# Mutating a nanobody against a RES domain-containing protein

The target is a RES domain-containing protein from Cytophagales, and the sequence used here may be a single domain of it. The binding site is a patch of loops, a short strand and parts of helices, where acidic and hydrophobic side chains lie close together.

Target sequence: MLVFRIEKKKYQPTYPPHGSRFANGRWSTKDMWVVYTSENIALAKLETLANSGSRIPQNRFVLTLEIDDDTPLAEITVNDLPQNWHDYPSPKQLAEIVKDIMNSQLYVGAIVPSVQSPREKNILLFPEHPEFGRCVSRLDETDEYFDPRLK

The binder is a nanobody (VHH) of 122 residues.

Starting sequence: QVQLVESGGGLVQAGGSLRLSCAASGSISSFEVVGWYRQAPGKQRELVAVIYKKGRIRYADSVEGRSTISSDNAKNTVYLQLSSLKPEDTAVYYCNAQGSYYGVNREEYDYWGQGTQVTVSS

Structure prediction before any mutation:
Amino acid sequence: MLVFRIEKKKYQPTYPPHGSRFANGRWSTKDMWVVYTSENIALAKLETLANSGSRIPQNRFVLTLEIDDDTPLAEITVNDLPQNWHDYPSPKQLAEIVKDIMNSQLYVGAIVPSVQSPREKNILLFPEHPEFGRCVSRLDETDEYFDPRLK
Amino acid sequence: QVQLVESGGGLVQAGGSLRLSCAASGSISSFEVVGWYRQAPGKQRELVAVIYKKGRIRYADSVEGRSTISSDNAKNTVYLQLSSLKPEDTAVYYCNAQGSYYGVNREEYDYWGQGTQVTVSS
Repeated sequence: MLVFRIEKKKYQPTYPPHGSRFANGRWSTKDMWVVYTSENIALAKLETLANSGSRIPQNRFVLTLEIDDDTPLAEITVNDLPQNWHDYPSPKQLAEIVKDIMNSQLYVGAIVPSVQSPREKNILLFPEHPEFGRCVSRLDETDEYFDPRLK
Repeated sequence: QVQLVESGGGLVQAGGSLRLSCAASGSISSFEVVGWYRQAPGKQRELVAVIYKKGRIRYADSVEGRSTISSDNAKNTVYLQLSSLKPEDTAVYYCNAQGSYYGVNREEYDYWGQGTQVTVSS
């Protein structure tokens, strides 16, 4: 399956991406190495816009990754989550669920629901998993433009 | 609710072989991952071998090439064949079955057997 992440171009030499290591996110704390990706480019753009404040994102590229079809991914559905999972700020339980999955070392990543597009999925990847390099391949890196009317 | 019962442990000489069995009281085909962990005295529990629902198998580096995991879904049983045993393989071996993360919210997430002792003499 293909997954997509939008990065600042200054990070393009860095692989695997730094991910969550600099700040807390909905599904992770800064002590967790989690790479956030989306199931399509449009969703990745929505996620980028939601986290970009008042300015239009600039100097971005789309990182396209391929995940092998037999890759172990934990699937988290809305039924597995506390009722307030979509809140901002997010409940601590979300990061705790993902931390347990990551620390099990059984899964290369996790499939999670998106608050930005509730019928679509984001994919969390765990670069510290021993099988990450074999299961996840870098396919493409292409500059991405954000139209100023998006803000 | 699922119960897991390990058998087939015991004392064996170095270089020998053992087959461990894990009988489940319910269907093992419904779990996302089933397999074996071990804990040696004074050490943390470690993965030995697992089978994922989609059929991928993972072995720990320490037993790769010396172990074979398999399942018989009709018998609700998971097997671990250990060969070329070393004194370092001495541990309590635990069967584990983990439910779907779909059901992690309310349902049985994580099931452990009581363990079976494997002792490898030099």

Both chains are numbered sequentially, with no antibody numbering scheme. All structures and changes in binding described here come from computation, not measurement.

At the start, the binder's CDR2 loop rests V50 against target L106 and Y52 against target P72 and L106, while R56 and R58 add polar contacts. In CDR3, Y101 lies against target I101, and N105 meets target N79 and D80. Each round makes a mutation in the working design, the best sequence so far, and the mutation is carried forward only if it improves on that design.

## Round 1: N105S

N105S, in CDR3, is expected to reduce affinity. The asparagine hydrogen-bonds to the backbone of target N79 and rests against target D80. Serine is also polar but shorter, so it may not span the gap. The variant cannot be placed on the target with confidence, which leaves this explanation tentative.

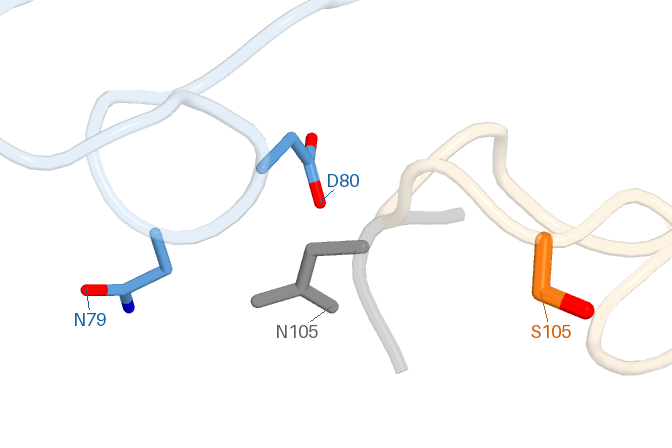
N105S laid onto the earlier design's pose, with the old side chain in gray, the new one in orange and target N79 and D80 in blue. Only one of the repeated predictions is pictured each time, with dashes for its possible hydrogen bonds; the description keeps to bonds found in a majority of the models.

## Round 2: R56T

The CDR2 mutation R56T also lowers predicted affinity. Arginine forms a salt bridge with target D70, hydrogen-bonds to its backbone and lies against target D70 and P72. Threonine has neither the charge nor the reach, and no reliable pose emerges. Those contacts apparently outweigh any repulsion from nearby target R134.

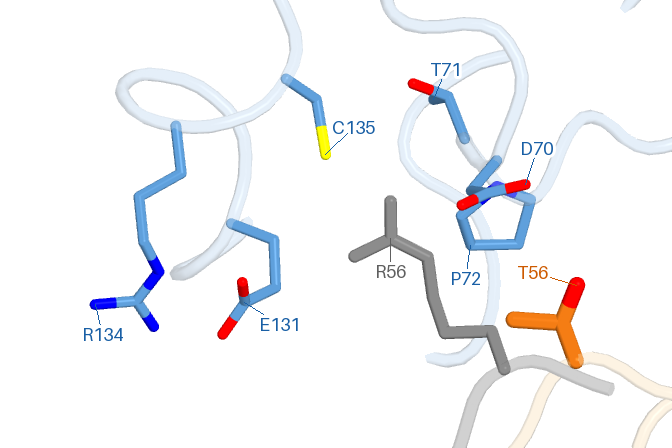
R56T with target D70, T71, P72, E131, R134 and C135.

## Round 3: N105D

Affinity is expected to fall with N105D. Aspartate keeps asparagine's shape, but it cannot donate a hydrogen bond to the backbone of target N79, and it brings a negative charge toward target D80. The binding mode is again uncertain. Together with the serine result, this suggests that both length and hydrogen-bond donation matter here.

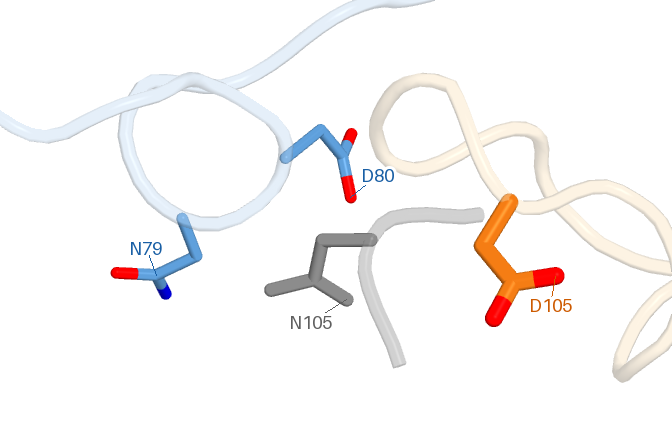
N105D laid onto the earlier design's pose, with target N79 and D80.

## Round 4: Y102A

Y102A, in CDR3, is predicted to reduce affinity. The tyrosine only grazes target E75 and D80, yet the alanine variant has no dependable pose. Such light contacts do not explain the loss, although the ring might help shape the loop.

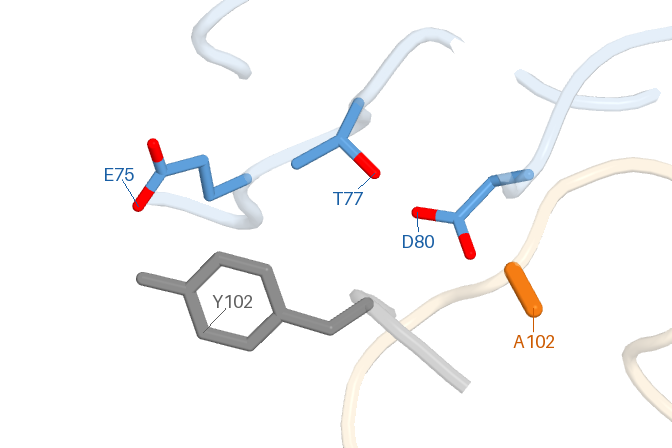
Y102A laid onto the earlier design's pose, with target E75, T77 and D80.

## Round 5: G99R

G99R, also in CDR3, is expected to enhance affinity, and it enters the working design. The glycine has no steady contact with the target, and the arginine merely brushes target Y107.

The larger changes are next door. Binder S100 and Y102 gain backbone-to-backbone hydrogen bonds with target E75, and Y102 settles against target A74, while binder Y101 leaves target I101. Replacing a flexible glycine may favor a loop shape that pairs with the target's strand. The added positive charge could also suit this acidic surface.

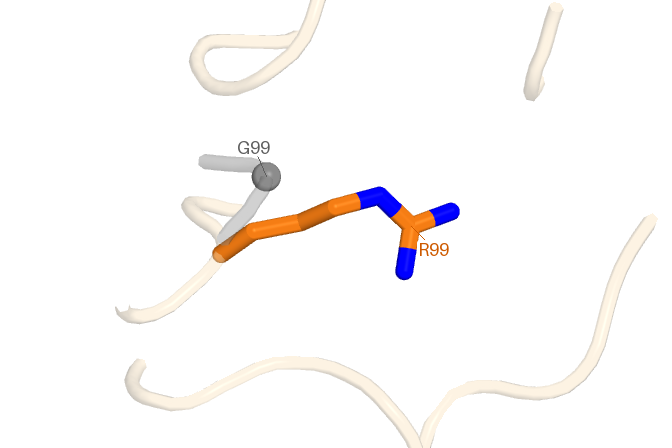
G99R, with no target residue close enough to be drawn.

## Round 6: Y52M

A large drop in affinity is expected from Y52M, in CDR2. The tyrosine sits against target P72 and L106 and hydrogen-bonds to the backbone of L106. Methionine is hydrophobic but has no flat ring or hydroxyl, and its pose is unresolved. Hydrophobicity alone seems insufficient here.

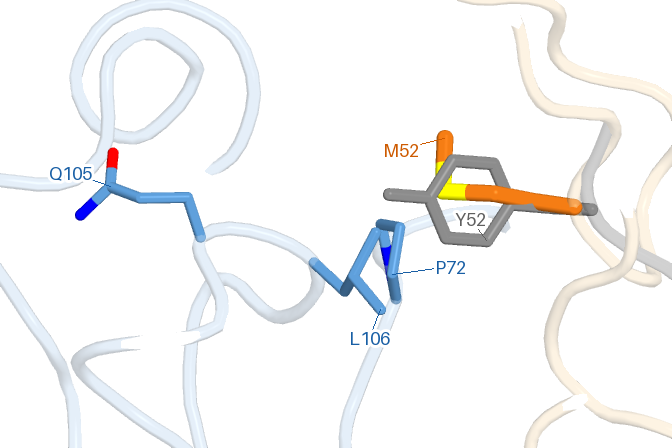
Y52M laid onto the earlier design's pose, with target P72, Q105 and L106.

## Round 7: Y52R

Y52R is likewise expected to reduce affinity sharply. Arginine can donate hydrogen bonds, but it would put a flexible, charged side chain where the ring meets nonpolar target P72 and L106. With no trustworthy complex to inspect, that mismatch is a likely cause rather than a demonstrated one.

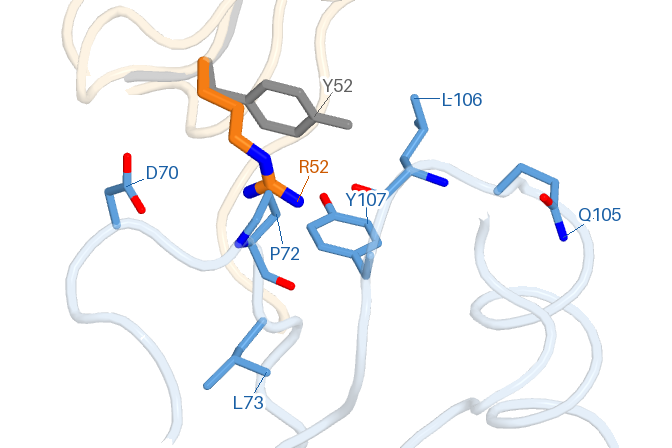
Y52R laid onto the earlier design's pose, with target D70, P72, L73, Q105, L106 and Y107.

## Round 8: E32D

In CDR1, E32D lowers the expected affinity. The glutamate makes only glancing contact with target Y107, and aspartate keeps the same charge on a shorter side chain. Even so, the variant's placement is uncertain. The contacts offer little explanation.

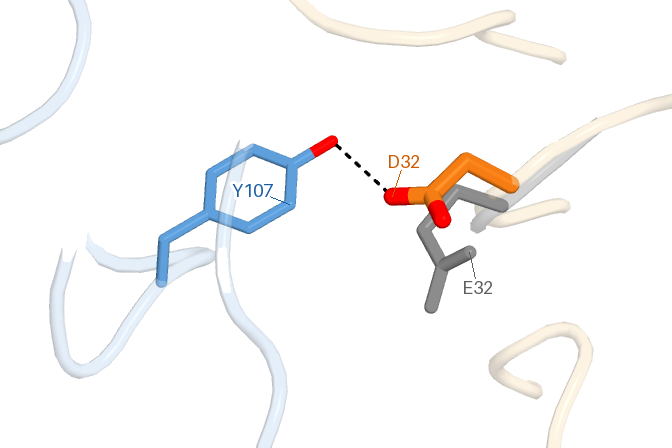
E32D with target Y107.

## Round 9: Y101N

Y101N, in CDR3, is expected to reduce the affinity of the working design, which so far carries only G99R. Tyrosine and asparagine both just skim target E75 and D80. Elsewhere, binder R58 gains a hydrogen bond to target H129. Neither observation accounts for the decline, and the tyrosine stays.

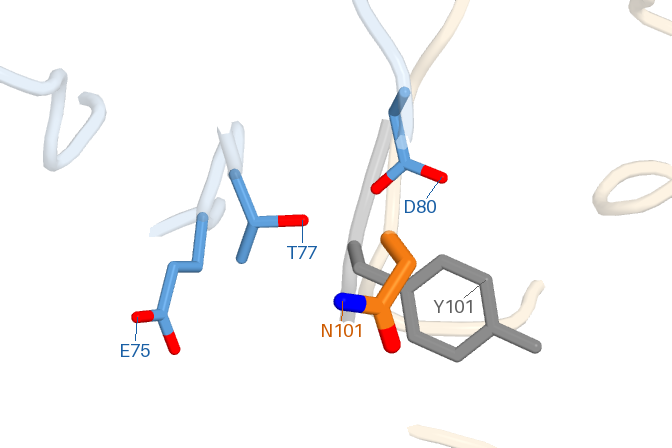
Y101N with target E75, T77 and D80.

## Round 10: R106P

Predicted affinity falls steeply with R106P, in CDR3. The arginine forms a salt bridge with target D100. Proline removes that charge and also restricts the backbone, so either effect could be responsible. The variant yields no convincing pose that might separate them.

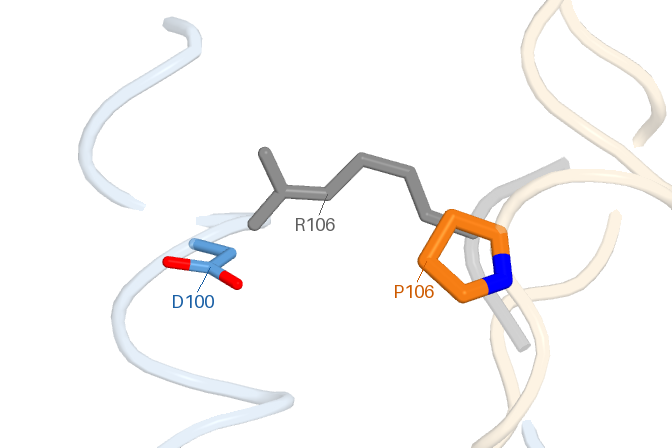
R106P with target D100.

## Round 11: K54Y

K54Y, in CDR2, is expected to weaken binding greatly. The lysine hydrogen-bonds to the backbone of target D69, in a loop with a run of aspartates. A slender, positive side chain plausibly suits that loop better than a bulky neutral ring, though where the tyrosine variant would sit is unclear.

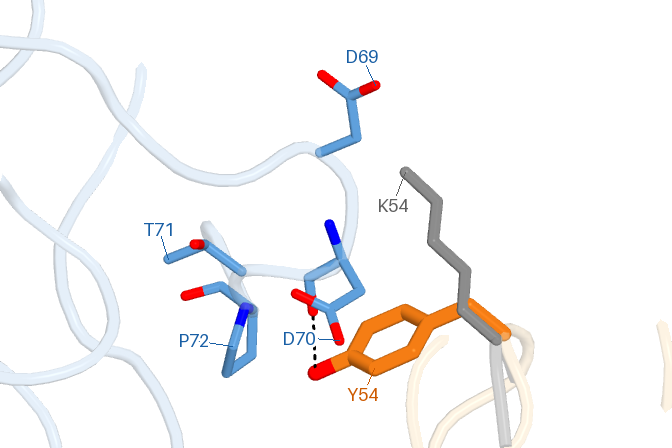
K54Y with target D69, D70, T71 and P72.

## Round 12: Y102N

With Y102N, the expected loss of affinity is large. In the working design, this CDR3 tyrosine now nestles against target A74, I101 and Y107, and its backbone pairs with target E75. Asparagine could in principle keep the backbone bond, but it cannot cover the same hydrophobic surface, and the variant has no reliable pose. The alanine and asparagine results both point to a need for a large side chain here.

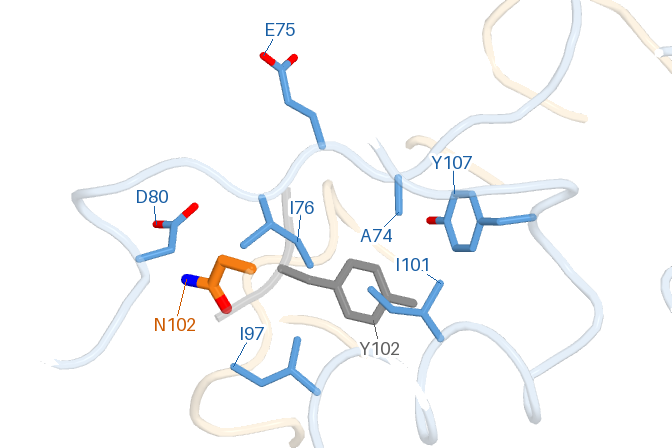
Y102N with target A74, E75, I76, D80, I97, I101 and Y107.

## Round 13: E108K

The CDR3 charge reversal E108K is expected to enhance affinity, and it joins G99R in the working design. The glutamate lies close to target D80, pitting negative charge against negative charge. The lysine makes no lasting contact at this stage, so the gain probably comes from relieving that repulsion. A mutation can help without forming a new bond.

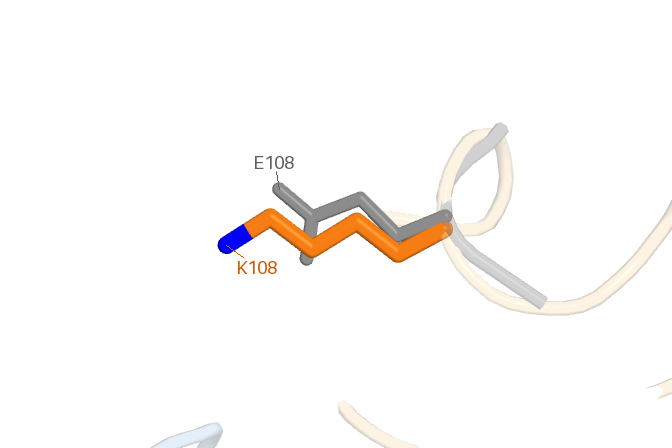
E108K, with no target residue near enough to be drawn.

## Round 14: R56K

R56K is expected to reduce affinity. In the working design, this CDR2 arginine lies against target P72 and forms a salt bridge with target E131, still close to target R134. Lysine keeps the salt bridge but loses the P72 contact. Binder R58 gains contact with target Q105, and binder Y109 hydrogen-bonds to target D80, yet these do not compensate. With threonine and lysine both falling short, the position appears to want arginine's reach and broad tip as well as its charge.

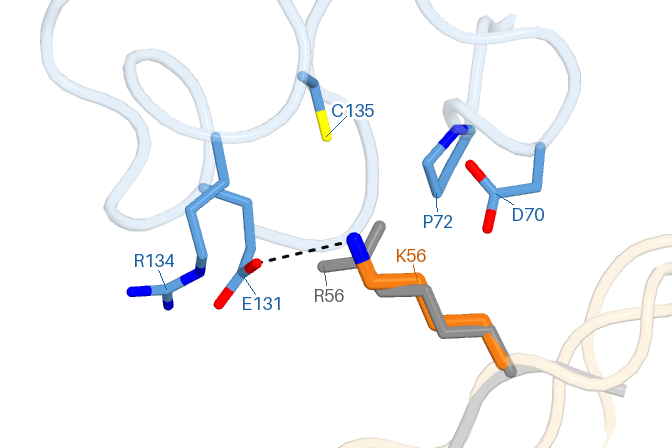
R56K with target D70, P72, E131, R134 and C135.

## Round 15: R106E

A severe reduction in affinity is predicted for R106E. Glutamate would replace this CDR3 arginine's salt bridge to target D100 with a meeting of like charges, and the complex can no longer be modelled with confidence. Proline and glutamate both remove the positive charge, which is the simplest shared explanation for their results.

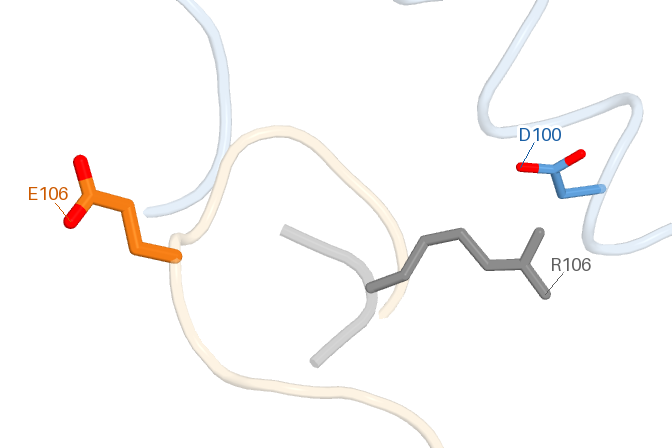
R106E laid onto the earlier design's pose, with target D100.

## Round 16: E32D

Made in the design carrying G99R and E108K, E32D is again expected to reduce affinity. The CDR1 glutamate now rests against target Y107, and aspartate keeps that contact and adds a hydrogen bond to it.

However, binder V33 loses contact with target L106, binder K54 loses its hydrogen bond to the backbone of target D69, and binder S100 loses its backbone pairing with target E75. The shorter side chain may shift the binder, buying a local bond at the expense of the wider interface.

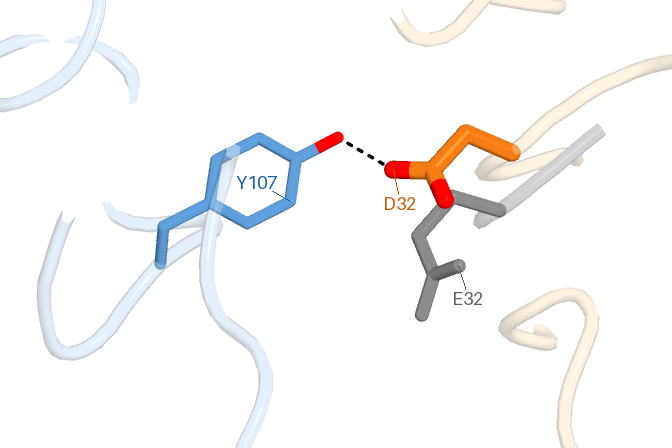
E32D with target Y107.

## Round 17: Y52D

Y52D is expected to cut affinity substantially. Aspartate is small and charged, a poor substitute for the CDR2 ring that covers target P72 and L106 and hydrogen-bonds to the L106 backbone. No credible pose results. Methionine, arginine and aspartate all fare badly, suggesting that this spot depends on tyrosine's combination of ring and hydroxyl.

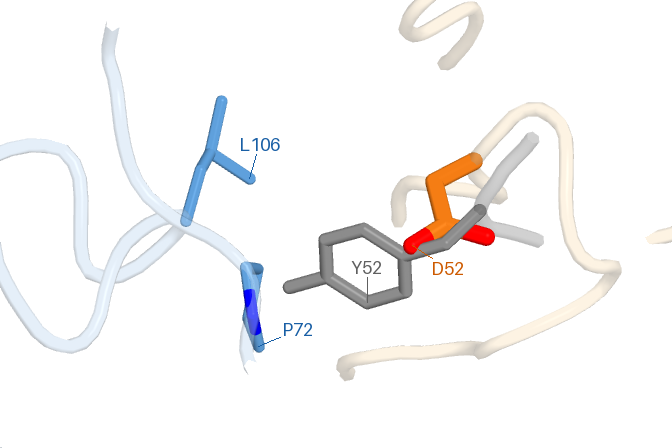
Y52D with target P72 and L106.

## Round 18: Y101N

Y101N, now made alongside G99R and E108K, is expected to enhance affinity greatly, and it is kept. As before, both side chains only skim target E75 and D80. This time, binder Y109 gains a hydrogen bond to target D80 and rests against it, while binder R56 loses contact with target P72.

The only sequence difference from round 9 is E108K. Perhaps the smaller asparagine lets CDR3 settle toward target D80, a move that pays only once the repelling glutamate is gone. A mutation's effect can depend on its neighbors.

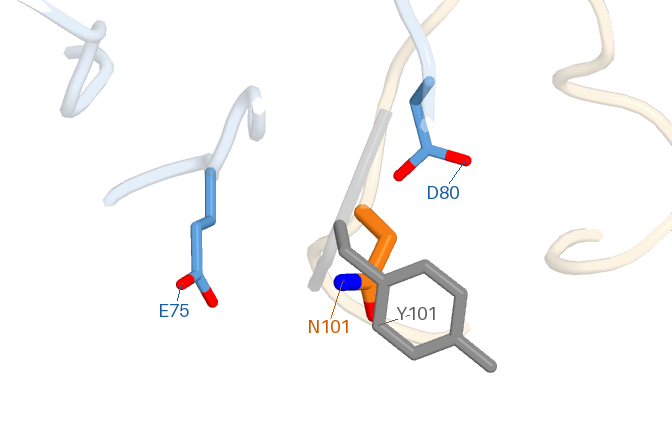
Y101N with target E75 and D80.

## The final design

The best design carries G99R, Y101N and E108K, all in CDR3. Its predicted affinity is far higher than that of the starting nanobody, and its interface is modelled with confidence.

Final sequence: QVQLVESGGGLVQAGGSLRLSCAASGSISSFEVVGWYRQAPGKQRELVAVIYKKGRIRYADSVEGRSTISSDNAKNTVYLQLSSLKPEDTAVYYCNAQRSNYGVNREKYDYWGQGTQVTVSS

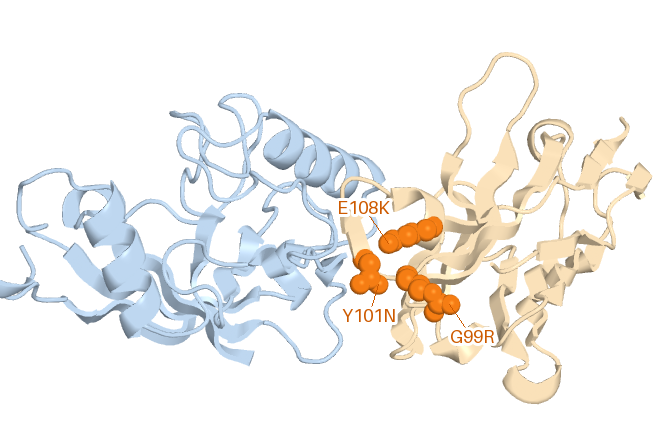
The whole final complex, with the target in pale blue, the binder in pale orange and the side chains that differ from the start as orange spheres.

## What this target wants from a binder

The predictions favor a hydrophobic center held by tyrosines. Binder Y52 covers target P72 and L106, with V33 and V50 also meeting L106. Binder Y102 lies against target A74, D100, I101 and Y107, while binder Q98 hydrogen-bonds to that same Y107. Both tyrosines are best left in place.

Around this center, the predictions favor positive side chains facing the target's acidic residues. In the final model, binder K54 reaches the backbone of target D69, and binder R56 forms salt bridges with target D68, D70 and E131. Binder K108 now forms one with target D80, which binder Y109 also contacts. Binder R106 is worth keeping too, although its earlier salt bridge with target D100 is not among the final contacts.

CDR3 also appears to need a shape that lets binder S100 and Y102 pair with the backbone of target E75, and binder V104 with that of target D80. The favored combination is arginine at binder position 99, with asparagine at 101 once lysine occupies 108.

The predictions argue against acidic side chains facing target D80 or D100, against replacing binder K54 with tyrosine or N105 with serine, and against the seemingly conservative swaps E32D and R56K.